# Pairing a nanobody loop with a strand edge: changes at positions 31 to 35, 50, 52, 99, 102 to 104 and 107 to 109

The surface covered here is the exposed edge of a β-strand, with a short helical stretch beside it and loops on either side. It offers greasy side chains, a few charges and open backbone that another strand can pair with. It belongs to the thiol-disulfide oxidoreductase DCC from Gammaproteobacteria, possibly as one domain of a longer protein. The binder is a nanobody. Every structure and every outcome below comes from a computer model's scoring of the interface, not from an experiment, so whether any of these designs really binds is unknown.

Target sequence: MGNNNKKTIKVYYNSACPVCNAGIKNQKSKMANCEIDWKDVHTQLGIHNEVSPDLEFVRKRLHAVNEKGEIKVGIEAFEVIWRHSPNEHWKAKLISLPIIKQISIFLYNTFAWFLYKWNLRKHHW
Starting nanobody: QVQLQESGGGLVQPGGSLRLSCAASGRISSNAFMSWFRQAPGKEREFVATAYWNSDKTFYADSVQGRFTVSRDNAKNTVYLQMNSLKPEDTAVYYCAITNEGRGGGYKLYWGQGTQVTVSS

In silico complex, binder last:
Amino acid sequence: MGNNNKKTIKVYYNSACPVCNAGIKNQKSKMANCEIDWKDVHTQLGIHNEVSPDLEFVRKRLHAVNEKGEIKVGIEAFEVIWRHSPNEHWKAKLISLPIIKQISIFLYNTFAWFLYKWNLRKHHW
Amino acid sequence: QVQLQESGGGLVQPGGSLRLSCAASGRISSNAFMSWFRQAPGKEREFVATAYWNSDKTFYADSVQGRFTVSRDNAKNTVYLQMNSLKPEDTAVYYCAITNEGRGGGYKLYWGQGTQVTVSS
């Protein structure tokens, strides 16, 4: 898990979603340092209460806590991750542009909604 | 900015009771929620209970359901955790945390410094 002295951000994800879990595993492989404290809401019962008392909302949308303690949801959570990924800083800059940010929010939330419904239909939790 | 200070920890025998307090300073929004977590030596931090600032809605971890009660006093900006029927397994540092909406609309997570609870014969 890396050096706890350098963990400045937290990311809350749901490993019971196979697509989400695969995405997180891929993201971890891109990052050599341990700046991110990855928290799995499926295996760490109740840990979602750090960012939301609504577990299903944390399952629906990625959550992160940045260096300043601010809670970011959805595409903004990905922005936090990409800022700490050596080869993905450009993605963070790109989605920070006002028009691109709004488009990304819409696309991510739509995809996340369909993915959440699919997980429910499959009874992954 | 919000600052949190826990108090009320101590040493107690199995079956005993303690009441923890978490005093918040600063501006607390109406949709804030406050949670208790605990961390035993060598273990990951675990959730204990949550209370909303302006609602009676509460949520408890299974391991404490029926033994612990969270309550609040909005006039004092304080949340309480009443811990009854304490077991040695409840020994940990107890932290309070608040998720609060700032004047800019963003939510921010704040932590207290923790208070030690020890349940031992």

Residues are numbered sequentially along each chain, not by an antibody scheme.

In the starting model, the nanobody's CDR3 runs alongside target strand residues G69 to I71. Y107 and L109 pair with I71 and G69 through backbone H-bonds, while their side chains touch I71 and, for L109, E50 as well. Between them, the K108 side chain reaches the backbone of K68. T99 touches I71 and H-bonds to the backbone of E50. F33 in CDR1 and Y52 in CDR2 cover the target loop at S52 and P53, and T50 H-bonds to N49. Framework residues F37, F47 and W111 rest on the helical stretch around N49 and E50.

## G104S and Y107R

This variant changes two CDR3 residues, G104S and Y107R, and is a better predicted binder, so it becomes the incumbent. Residue 104 touches nothing on the target before or after. R107 keeps what Y107 had: the backbone H-bond with target I71 and side-chain contact with the same residue. The contacts therefore don't explain the gain, and the two changes can't be separated.

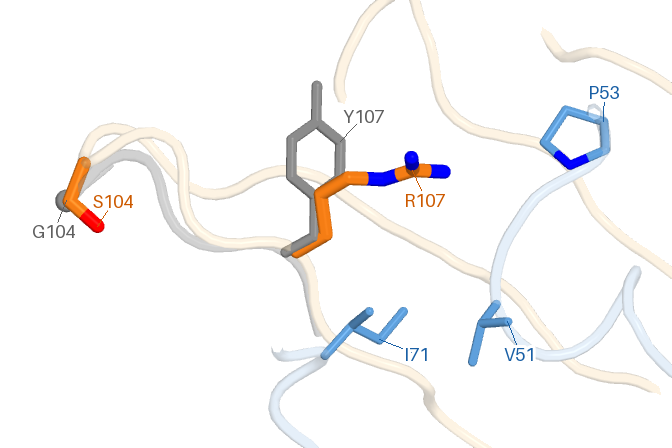
Close-up of Y107R and G104S, with the old side chains in gray, the new ones in orange and target residues V51, P53 and I71 in blue. Dashes in these pictures mark polar contacts in a single prediction; the text goes by what most predictions agree on, which may be fewer bonds.

## Y52T and L109E

With Y52T in CDR2 and L109E in CDR3, the modelled interaction gets far weaker, and the incumbent stays. T52 loses the contact Y52 had with target P53. E109 keeps its backbone H-bond with G69 and gains a salt bridge with K10, but no longer touches E50, and T99 loses its H-bond there. One likely problem is that an acidic side chain suits neither acidic E50 nor greasy V65 nearby.

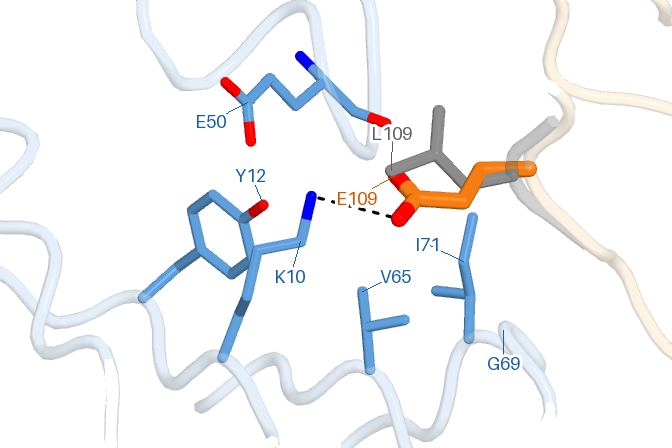
Close-up of L109E with target residues K10, Y12, E50, V65, G69 and I71.

## F33N and R107I

The pair F33N and R107I is predicted to be severely harmful, and the incumbent stands. F33 had covered target S52 and P53, and R107 had paired with I71. The model no longer places the variant dependably, so its new contacts can't be read. Asparagine is smaller and more polar than phenylalanine, which probably leaves P53 poorly covered.

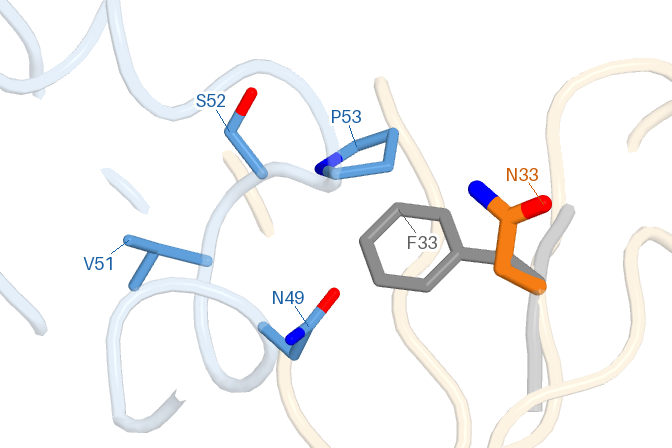
Close-up of F33N, laid onto the earlier design's pose, with target residues N49, V51, S52 and P53.

## G102L and R103P

Changing G102L and R103P, neighbors in CDR3, is predicted to be harmless: the variant scores about level with the incumbent, which is kept. Neither position has a steady contact with the target, before or after. That presumably is why even a large greasy side chain and a rigid proline make so little difference.

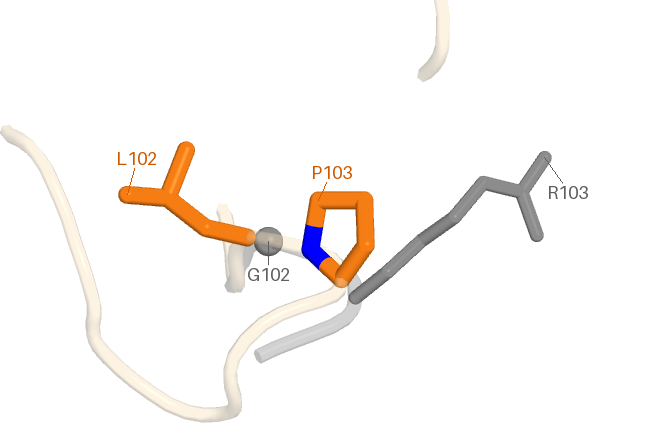
Close-up of G102L and R103P, where no target residue is close enough to be drawn.

## Y52K and R107I

Here Y52K joins R107I, and the result is a far poorer predicted binder that doesn't replace the incumbent. Y52 had rested on target P53, and R107 had held I71 through both backbone and side chain. The model gives no trustworthy placement for the new residues. Lysine lacks the flat aromatic ring that tyrosine offers a proline, a plausible part of the loss, though R107I may contribute as much.

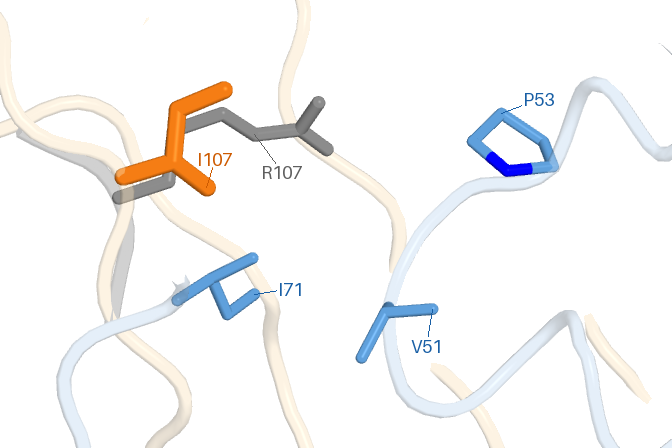
Close-up of R107I with target residues V51, P53 and I71.

## K108D and L109A

K108D and L109A, side by side in CDR3, make the modelled interaction much weaker, and the incumbent remains. K108 had H-bonded to the backbone of K68 and touched G69 and E70, while L109 had covered E50. No reliable pose emerges for the variant. Aspartate would bring a negative charge toward target E70, and alanine is too small to fill leucine's place; either could hurt.

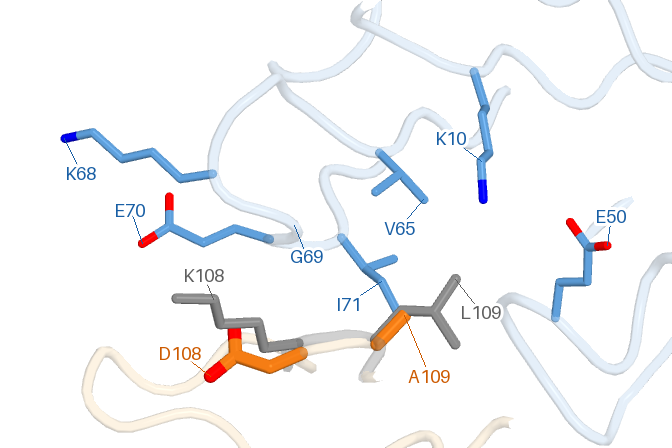
Close-up of L109A and K108D with target residues K10, E50, V65, K68, G69, E70 and I71.

## R107Y and L109P

Bringing back the starting tyrosine with R107Y, alongside L109P, gives a far poorer predicted binder, so nothing is carried forward. Both positions pair with the target strand through their backbones, 107 with I71 and 109 with G69. The variant's own pose is too uncertain to interpret. Proline's stiff backbone is a likely source of trouble in a segment that relies on such pairing.

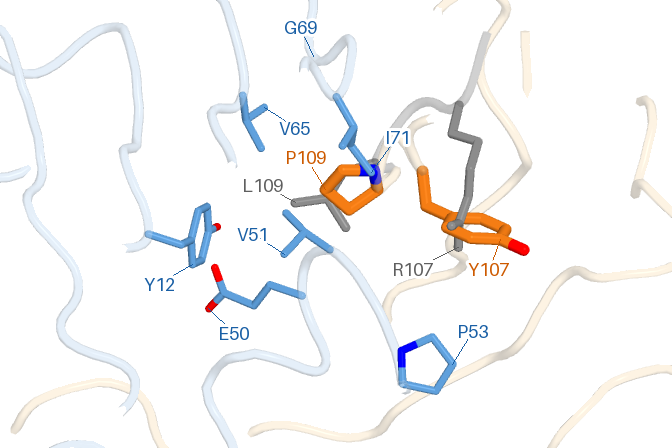
Close-up of R107Y and L109P, laid onto the earlier design's pose, with target residues Y12, E50, V51, P53, V65, G69 and I71.

## F33L and T99V

F33L in CDR1 and T99V in CDR3 together make a poorer predicted binder, and the incumbent holds. L33 still reaches target P53 but loses S52, as might be expected of a smaller side chain without a ring. V99 keeps its contact with I71 and gives up the H-bond to the backbone of E50. This variant alone can't say which change costs more.

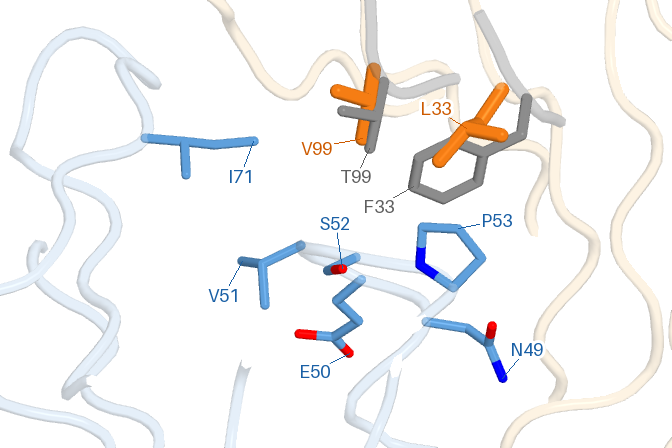
Close-up of F33L and T99V with target residues N49, E50, V51, S52, P53 and I71.

## R107L and L109H

Replacing two of the strand-pairing residues, R107L and L109H, is predicted to be very harmful, and the incumbent is unchanged. R107 had touched I71 and L109 had covered E50, each with a backbone H-bond to the target strand. The new arrangement isn't modelled with confidence. Histidine is more polar than leucine and may sit less comfortably among greasy neighbors such as V65 and I71.

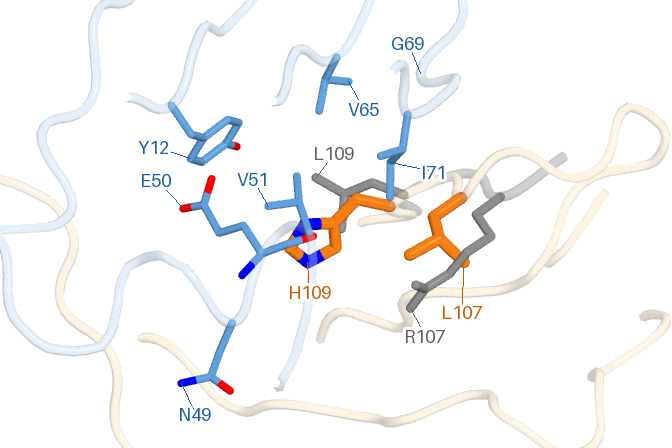
Close-up of L109H and R107L, laid onto the earlier design's pose, with target residues Y12, N49, E50, V51, V65, G69 and I71.

## F33H and S35T

With F33H and S35T, both in CDR1, the modelled interaction gets weaker, and the incumbent stays. On paper H33 does well: it still touches target S52 and P53 and adds an H-bond to the backbone of N49. Residue 35 only grazes N49 either way. Perhaps histidine's polarity costs more against P53 than the extra H-bond returns.

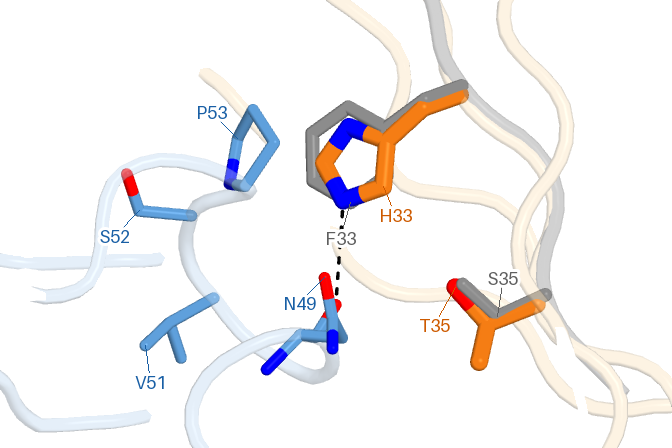
Close-up of F33H and S35T with target residues N49, V51, S52 and P53.

## T50Y and L109M

T50Y in CDR2 with L109M in CDR3 yields a far poorer predicted binder, leaving the incumbent in place. T50 had made only a light contact with target N49, whereas L109 had covered E50 and paired with G69. The variant has no dependable pose. Methionine is greasy too, so polarity can't be the objection to it; the much bulkier tyrosine may crowd N49.

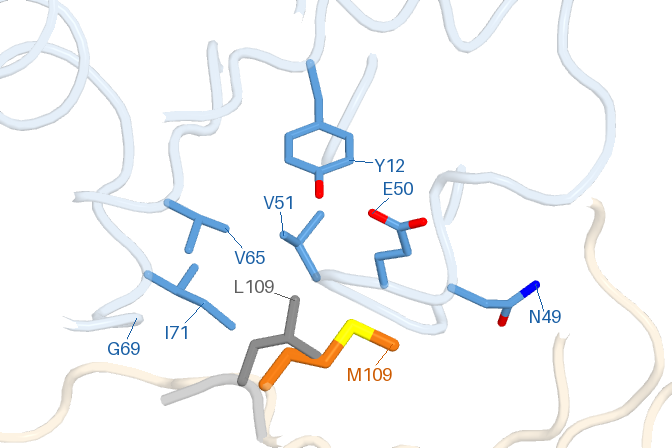
Close-up of L109M, laid onto the earlier design's pose, with target residues Y12, N49, E50, V51, V65, G69 and I71.

## K108H and L109S

K108H and L109S are together predicted to be strongly harmful, and the incumbent is kept. H108 still touches target G69 and E70 but loses the H-bond to the backbone of K68. S109 keeps the backbone H-bond with G69, yet its side chain no longer reaches E50. The backbone pairing evidently isn't enough by itself, and serine, small and polar, is probably a weak substitute for leucine.

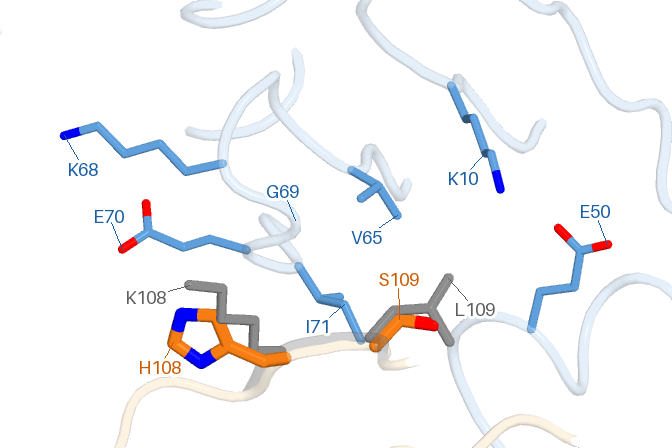
Close-up of K108H and L109S with target residues K10, E50, V65, K68, G69, E70 and I71.

## M34L and T99V

Combining M34L in CDR1 with T99V in CDR3 gives a far better predicted binder, and this variant becomes the incumbent. Residue 34 has no steady target contact before or after. V99 stays against I71 without the H-bond to the backbone of E50, and K108 also loses its H-bond to the backbone of K68. Greasy valine may suit I71 better than threonine does, but the contacts don't account for so large a gain.

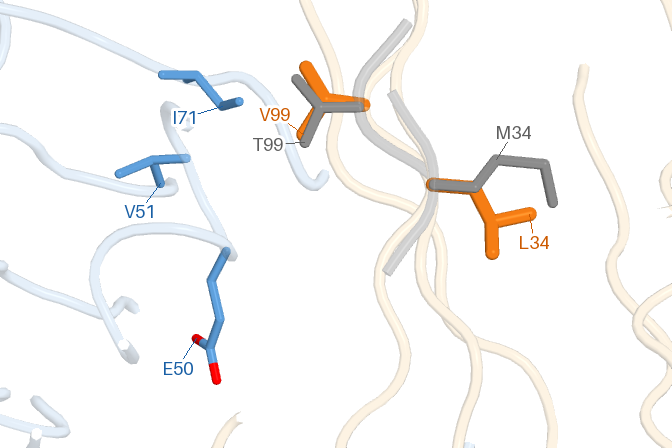
Close-up of T99V and M34L with target residues E50, V51 and I71.

## N31D and G102L

N31D in CDR1 and G102L in CDR3 leave the predicted binding about where it was, so the incumbent stays. D31 touches nothing on the target, as N31 did before it, and L102 just brushes E70. Nearby, K108 regains its H-bond to the backbone of K68 but loses contact with E70. Both changes sit at the margin of the interface, which fits the small effect.

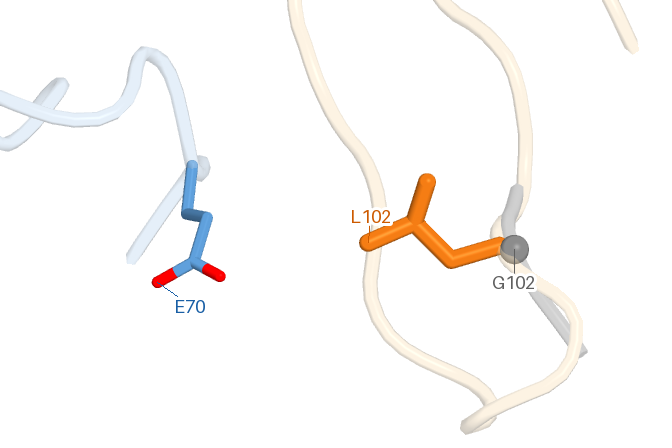
Close-up of G102L with target residue E70.

## V99T and R107Y

V99T and R107Y put the starting residues back at two CDR3 positions, and the variant is a far poorer predicted binder; the incumbent is retained. T99 recovers its H-bond to the backbone of E50 and still touches I71. Y107 keeps both its backbone H-bond and its side-chain contact with I71. Judged by contacts alone, nothing is lost, so they don't explain the drop.

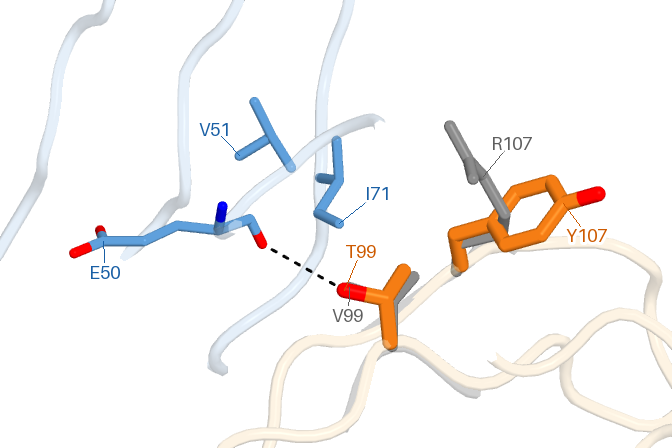
Close-up of R107Y and V99T with target residues E50, V51 and I71.

## The overall best

The best predicted binder is the M34L and T99V variant, which also carries G104S and Y107R. It scores far better than the starting design, and its modelled interface is confident.

Best design: QVQLQESGGGLVQPGGSLRLSCAASGRISSNAFLSWFRQAPGKEREFVATAYWNSDKTFYADSVQGRFTVSRDNAKNTVYLQMNSLKPEDTAVYYCAIVNEGRSGGRKLYWGQGTQVTVSS

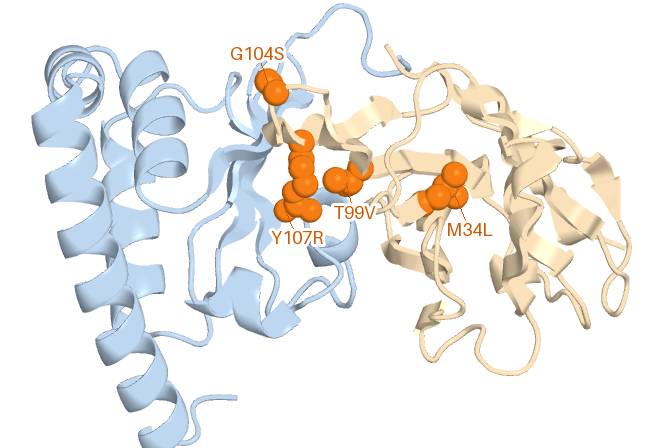
The whole final complex, with the target in pale blue, the binder in pale orange and the side chains that differ from the start as orange spheres.

## What this target wants from a binder

The predictions favor a CDR3 that pairs with the target strand at G69 and I71 while placing well-matched side chains over E50, V65 and I71. Position 109 calls for leucine. Glutamate, alanine, proline, histidine, methionine and serine all appear in far poorer variants, though always beside a second change. In the best model, L109 touches E50, V65 and I71 together.

Position 33 favors a large, greasy aromatic side chain over S52 and P53; asparagine, leucine and histidine all appear in poorer variants. Tyrosine looks right at 52, against P53, though threonine and lysine were tried only alongside changes at 109 or 107.

At 99, valine against I71 is favored in the company of L34. It also appears in a poorer variant with F33L, which hints that F33L did the damage there. Arginine is the best choice seen at 107, while isoleucine, leucine and a return to tyrosine all come in far poorer variants, none of which isolates the position. Lysine at 108 is worth keeping, with less certainty, since its replacements always came with a change at 109.

Positions 31, 102 and 103 tolerate the changes tried and offer room for adjusting other properties. What to avoid is an acidic, small or stiff residue at 109, a small or polar one at 33, and the assumption that an added H-bond or salt bridge makes up for lost greasy contact: E109 and H33 each gained one, and both variants were predicted to bind less well.